Scientist: The target is a C-type lectin domain-containing protein from Percomorphaceae.

Target sequence: PIDYTLEFFSNCLTSRAASCPSGWTAYNGRCFLYVPTEMTWADAEKNCLYHGGNLASVHSFEEHHVIQSMILKLTHAYPLTWIGGSDAQQEGTWFWSDGTAFRLQYWAPGQPNNLGSGQHCLLMNFGDHHCSYRKASVCAKKQ

Starting minibinder: MSEEDLEKAEEILEKIREHADERRDKIEPEDALGRMQNPAQLLVYDLVEEENRQEVLEYLAEPIQELYEEFLEKKKQ

Here is the predicted structure of the unmutated complex.
Amino acid sequence: PIDYTLEFFSNCLTSRAASCPSGWTAYNGRCFLYVPTEMTWADAEKNCLYHGGNLASVHSFEEHHVIQSMILKLTHAYPLTWIGGSDAQQEGTWFWSDGTAFRLQYWAPGQPNNLGSGQHCLLMNFGDHHCSYRKASVCAKKQ
Amino acid sequence: MSEEDLEKAEEILEKIREHADERRDKIEPEDALGRMQNPAQLLVYDLVEEENRQEVLEYLAEPIQELYEEFLEKKKQ
Repeated sequence: PIDYTLEFFSNCLTSRAASCPSGWTAYNGRCFLYVPTEMTWADAEKNCLYHGGNLASVHSFEEHHVIQSMILKLTHAYPLTWIGGSDAQQEGTWFWSDGTAFRLQYWAPGQPNNLGSGQHCLLMNFGDHHCSYRKASVCAKKQ
Repeated sequence: MSEEDLEKAEEILEKIREHADERRDKIEPEDALGRMQNPAQLLVYDLVEEENRQEVLEYLAEPIQELYEEFLEKKKQ
């Protein structure tokens, strides 16, 4: 028989130490959430802030793969998806909205191409896109 | 690129073509290129050794552009 008292107590304690909220995917000290509702980059960032995080920054090939695999599992497709990169502050200079260092360059094949004038925002595949287009997004926050 | 990596690249291109063909009615033209690039990154990560991944992705850029142009032509039909 299962000891519900110990499991109940353990769930209260361990959820604070080791887990992400329901619906979020854990990786390397962070939690990731795919948001299928299509929004501009700015609205997506505001939505992630509402959830206690930012649009996701990506810092390794493994982290990129974890997030892309999460999206594939949830959608069975390859939707274009906002992450936290933007060159809106200075064209051609990329920053993560969460303030972490932008060092990984895992550009989509043939990117960046900087089509059109103006400021660009970053998709999950590291392709650049005009920030006013509406796309799904990935939020991230610390565990 | 090694012959093994070229074979993997061709496998990746075929999978991308198949996915696009199956979903032509569901993919907007403006999204099509990115929807082909995403699976390239996923499959390169899974199939290609870490030190060779950038080279294979760079190799795939032109063939994927060709698939995208082919997709756009078929979508007009």

Colleague: All structures and outcomes here are computed predictions, with no binding measurements behind them.

Scientist: The first mutant is Q41M. The binder's Q41, in helix 2, hydrogen-bonds to the target's Q68 and the backbone of Y106 and N125. What happens?

Colleague: It is predicted to weaken binding. Methionine reaches the target's F61, W107 and F126, but those greasy contacts apparently don't repay the lost hydrogen bonds. The starting design stays.

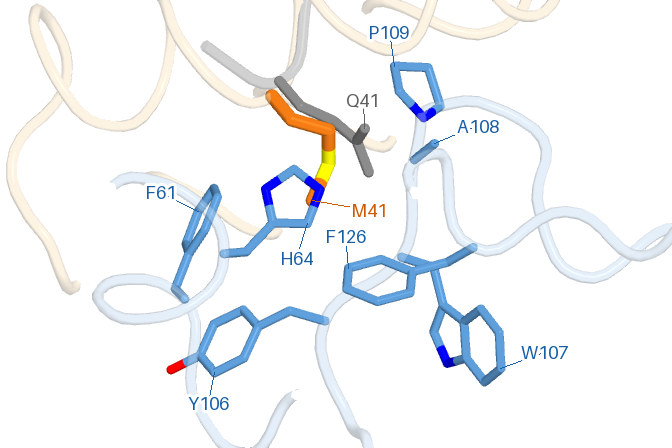
Q41M near the target's F61, W107 and F126, with the old side chain gray, the new one orange and target residues blue. The close-ups each come from a single predicted structure, whose polar contacts are dashed; only those that persist from model to model count as bonds in the text.

Scientist: What about E30Y, N38D and Q41S together? E30 has no steady contact, N38 hydrogen-bonds to the target's N125 and the backbone of Y78 and P79, and Q41 has that polar network.

Colleague: The calculation strongly disfavors them. Y30 finds no partner, and D38 and S41 hydrogen-bond only to the target's Q68. Losing the backbone bonds probably hurts, though no single edit can be blamed.

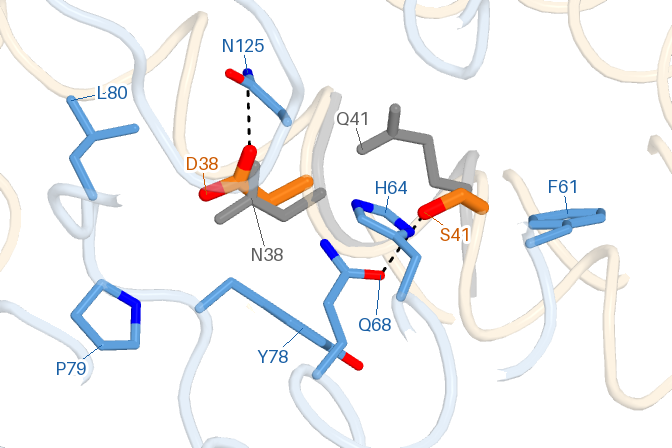
Q41S and N38D with the target's Q68, Y78, P79 and N125.

Scientist: Suppose Q41M comes with R35E and A61I. R35 grazes the target's A77 to L80 loop, and A61, in helix 3, rests on its P109.

Colleague: That is predicted to strengthen binding, and becomes the best design so far. E35 settles against the target's Y78 and P79, M41 meets F61, H64 and W107, and I61 only brushes P109. The binder's N38 also gains a hydrogen bond to Q68. Since Q41M alone was unfavorable, its companions seem to matter, but their shares are unknown.

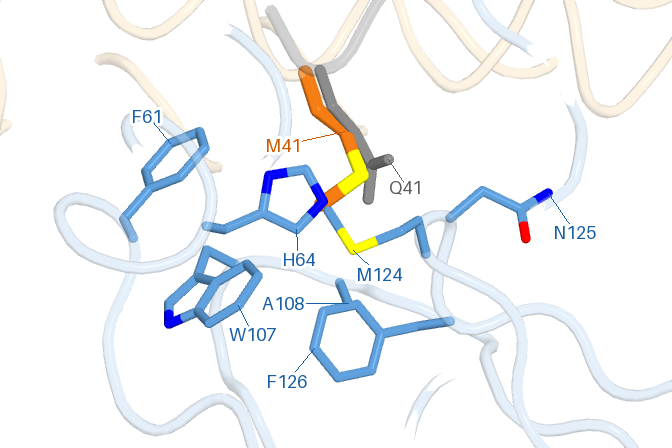
Q41M with the target's F61, H64, W107 and N125.

Scientist: On that design, how does P39H fare? The proline lies against the target's Y78.

Colleague: It is superior by the score and is carried forward. Histidine keeps the contact and adds a hydrogen bond to Y78, while the binder's N38 regains its bond to the target's P79 backbone. Those polar links may explain the gain, and removing proline could also ease helix 2.

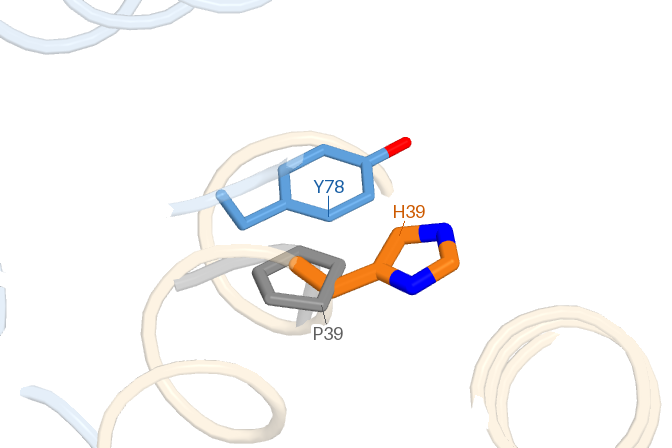
P39H beside the target's Y78.

Scientist: And Y45W? The tyrosine lies across F61, E62 and H65 on a target helix.

Colleague: The edit is computed to be unfavorable. Tryptophan keeps those partners and hydrogen-bonds to H65, but the binder's D46 stops pressing against that histidine. Perhaps the larger ring fits less comfortably.

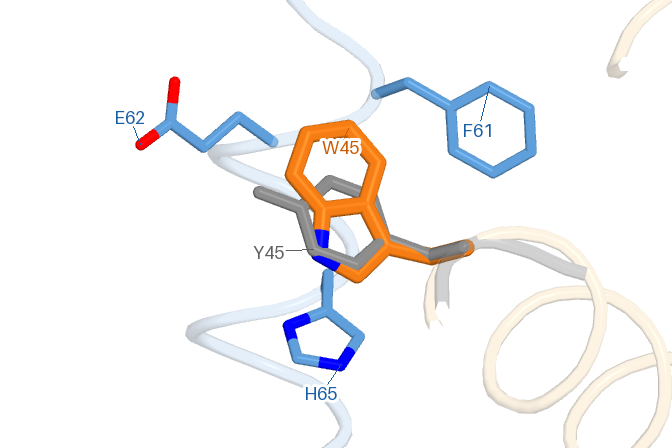
Y45W with the target's F61, E62 and H65.

Scientist: What if that tyrosine becomes aspartate, Y45D?

Colleague: Predicted binding weakens sharply. Aspartate reaches only the target's H65, and the binder's M41 and V44 both lose the target's F61. The ring probably holds that cluster together, and an acid is a poor neighbor for the target's E62.

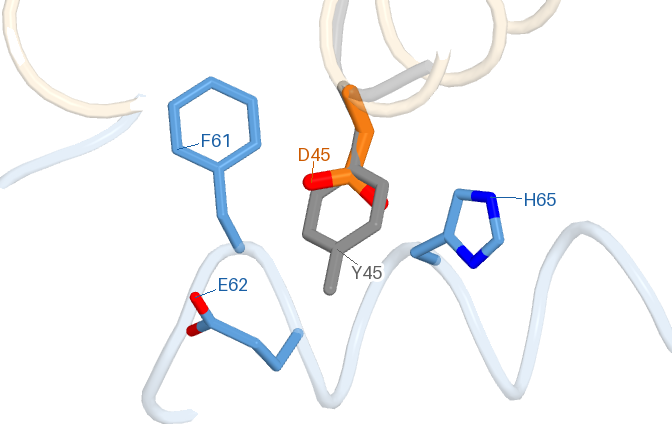
Y45D with the target's F61, E62 and H65.

Scientist: Take I61H, where the isoleucine just skims the target's P109.

Colleague: It is predicted to be harmless, with no real gain, so isoleucine stays. Histidine makes no steady contact, suggesting this position contributes little.

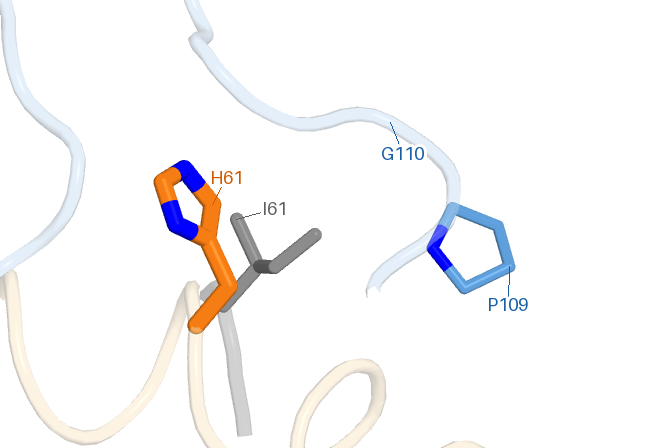
I61H near the target's P109 and G110.

Scientist: How about G34Y, L42T and L57M? G34 hardly reaches the target's L80 and N125, L42 leans on Q68, and L57 touches F61 and P109.

Colleague: The mutant is inferior to the best design so far by the score. Y34 makes broad contact, including hydrogen bonds to the target's P79 and T81 backbone. However, T42 makes only glancing contact, M57 loses F61, and the salt bridge from the binder's D31 to the target's K135 disappears. Those losses may outweigh the additions.

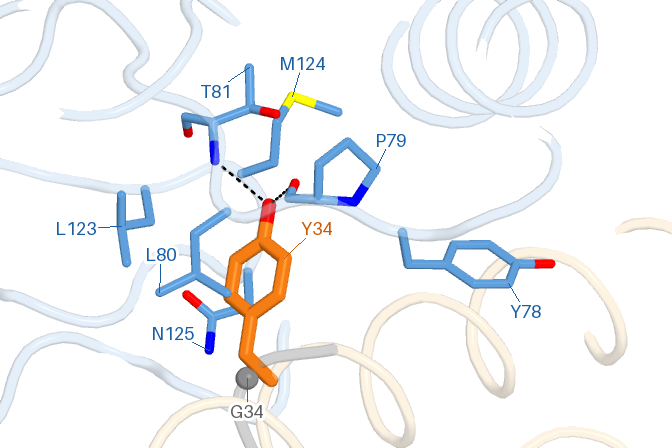
G34Y among the target's P79, L80, T81 and N125.

Scientist: What does E35W do? The glutamate sits against the target's Y78 and P79.

Colleague: It is predicted to be very harmful. Tryptophan keeps both and adds the target's A77, but the binder's R23 loses A77 and D46 loosens against H65. A bulky, uncharged ring may unsettle this edge.

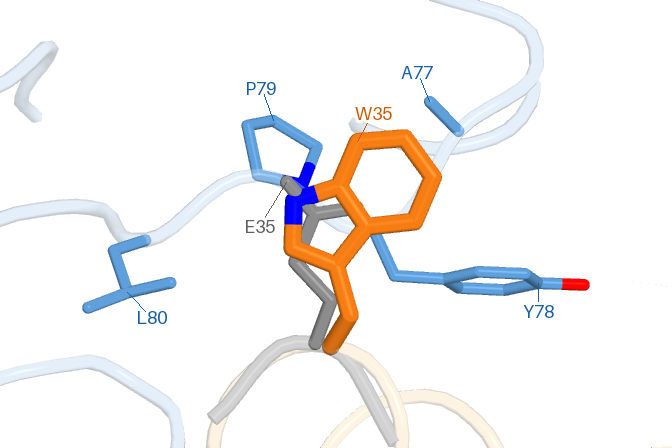
E35W beside the target's A77, Y78 and P79.

Scientist: In helix 1, H19 touches the target's Y78. What about H19Y?

Colleague: The calculation is indifferent, and histidine stays. Tyrosine keeps Y78 and hydrogen-bonds to the target's H76 backbone, while the binder's R23 loses A77. The changes may cancel.

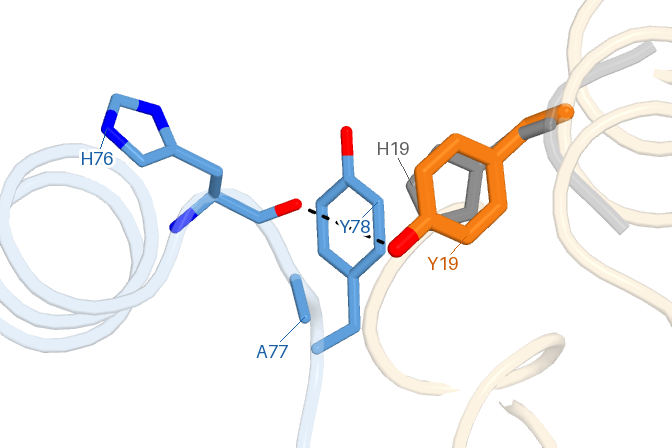
H19Y with the target's H76, A77 and Y78.

Scientist: Consider Q37I, Q54D and L57I. Q37 hydrogen-bonds to the target's N125, Q54 rests on Y106, and L57 touches F61 and P109.

Colleague: Together they are computed to be highly unfavorable. I57 keeps its partners, but I37 cannot make the hydrogen bond and D54 has no steady contact. The binder's M41 and V44 also leave the target's F61, so the cost may be spread across several sites.

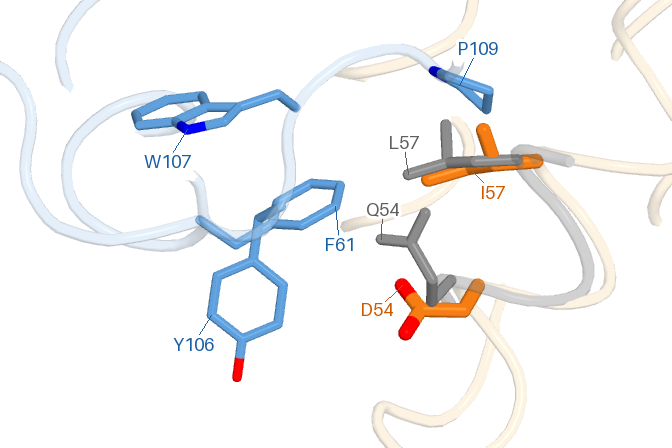
L57I and Q54D with the target's F61, Y106 and P109.

Scientist: And E35H, L42Y and Y45M? The old residues touch the target's Y78 and P79, its Q68, and its F61, E62 and H65, respectively.

Colleague: By the score, this mutant is far inferior. H35 hydrogen-bonds to the target's Y78 backbone, Y42 spreads from H65 to L72 and Y78, and M45 keeps the tyrosine's partners. Yet the binder's N38 loses its bond to Q68, and M41 loses F61. The added contacts may come at the expense of the central ones.

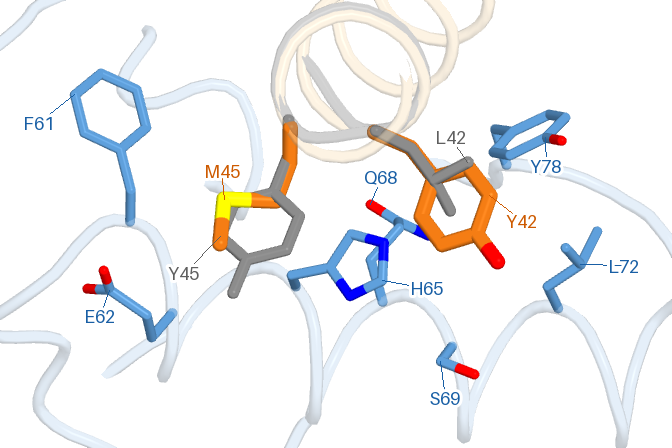
L42Y and Y45M with the target's F61, H65, Q68, L72 and Y78.

Scientist: What about N38Y alone? The asparagine now hydrogen-bonds to the target's Q68 and the backbone of Y78, P79 and N125.

Colleague: It is predicted to weaken binding greatly. Tyrosine fits against that region, but the only hydrogen bond left is from its own backbone to Q68. A small amide that both donates and accepts seems suited to bridging these loops.

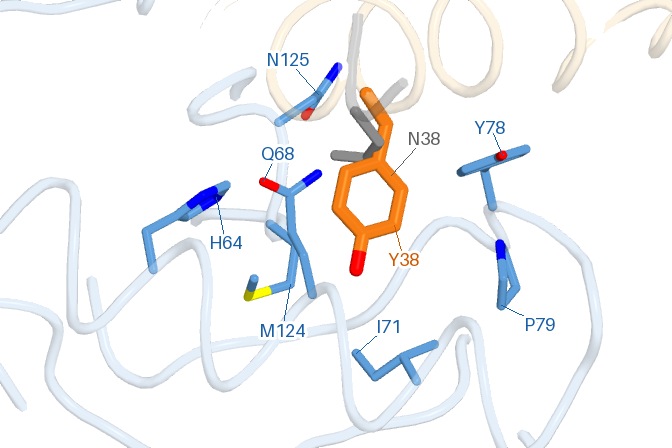
N38Y among the target's Q68, Y78, P79 and M124.

Scientist: Suppose we combine V44P, R53Q and Q54M. V44 and R53 touch the target's F61, and Q54 its Y106.

Colleague: The calculation disfavors the combination. Q53 keeps F61 and M54 adds W107 and P109, but P44 and M41 both lose F61. Proline could be distorting helix 2, though it isn't tested alone.

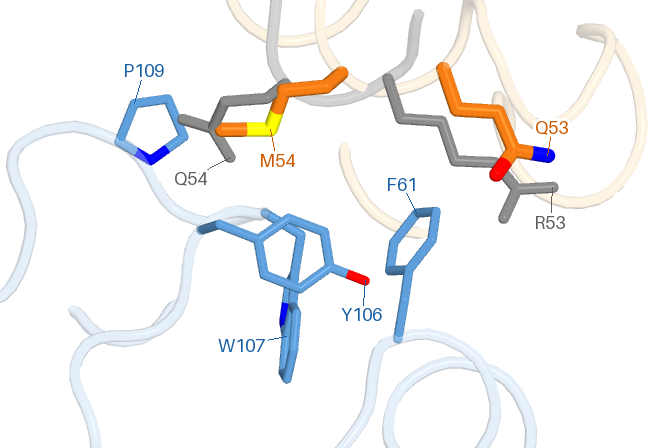
Q54M and R53Q with the target's F61, Y106, W107 and P109.

Scientist: Back at the tyrosine covering the target's F61, E62 and H65, how does Y45E do?

Colleague: It is predicted to be severely harmful. Glutamate reaches F61 and H65, yet the binder's M41 and V44 lose F61, just as with aspartate. Here too, an acid seems unable to replace the ring.

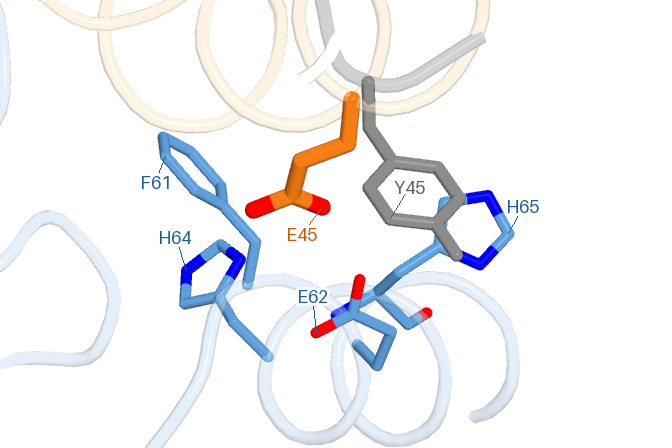
Y45E with the target's F61, E62 and H65.

Scientist: And G34K, at the glycine that scarcely meets the target's L80 and N125?

Colleague: That is computed to be unfavorable. Lysine lies against the target's L80, L123 and N125 with no contacts lost elsewhere, so the contacts don't explain it. Possibly a side chain crowds this spot.

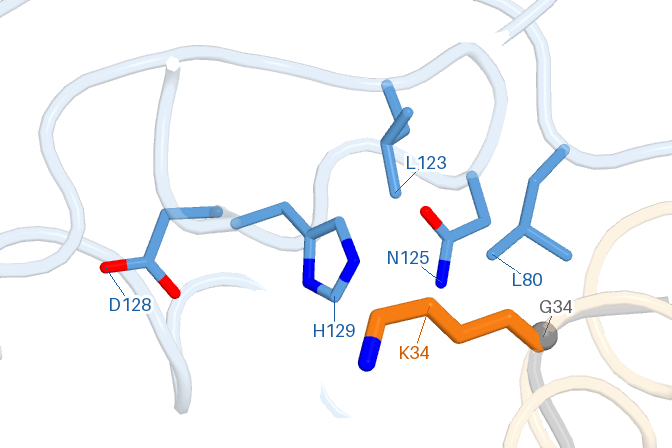
G34K near the target's L80, L123 and N125.

Scientist: What of E35M, replacing the glutamate against the target's Y78 and P79?

Colleague: The calculation disfavors it heavily. Methionine keeps both partners, but the binder's R23 loses the target's A77, as with tryptophan. The acid may help position R23, although the contacts alone hardly explain so large a drop.

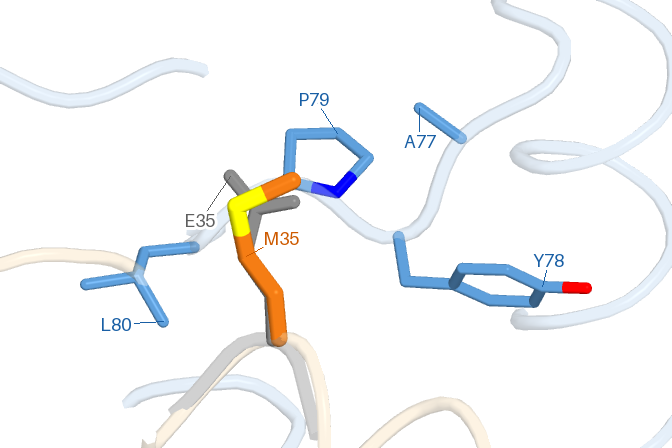
E35M beside the target's A77, Y78 and P79.

Scientist: Which design is best overall?

Colleague: The one carrying R35E, P39H, Q41M and A61I. It is far superior to the start by the score, and its interface is confidently predicted.

Final sequence: MSEEDLEKAEEILEKIREHADERRDKIEPEDALGEMQNHAMLLVYDLVEEENRQEVLEYLIEPIQELYEEFLEKKKQ

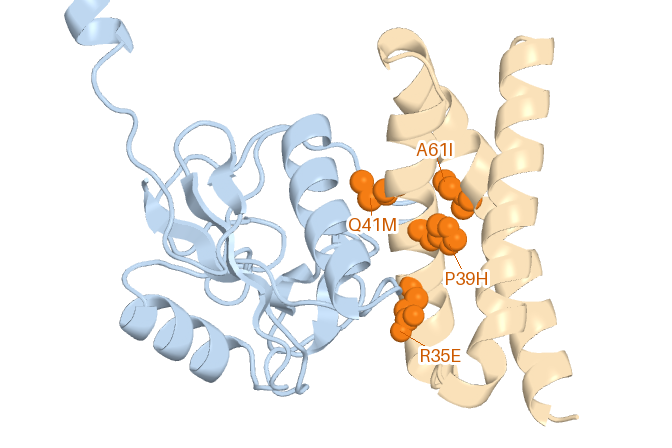
The final complex, with the target pale blue, the binder pale orange and the changed side chains as orange spheres.

Scientist: So what does this target want from a binder?

Colleague: The predictions favor an interface carried by helix 2. Asparagine at 38 links the target's Q68 to its loop backbones, while glutamate at 35 and histidine at 39 engage its Y78. Tyrosine at 45 covers the target's F61, E62 and H65, with the binder's M41, V44 and L57 gathered around F61, though methionine at 41 is favored only alongside other edits. The binder's D31, Q37 and D46 add polar links to the target's K135, N125 and H65.

Positions 19 and 61 tolerate the swaps tried, and 34 seems best left as glycine. The predictions argue against acids or tryptophan at 45, greasy residues at 35, a bulky ring at 38, and extra contacts gained at the cost of the N38 hydrogen bonds or the cluster around the target's F61.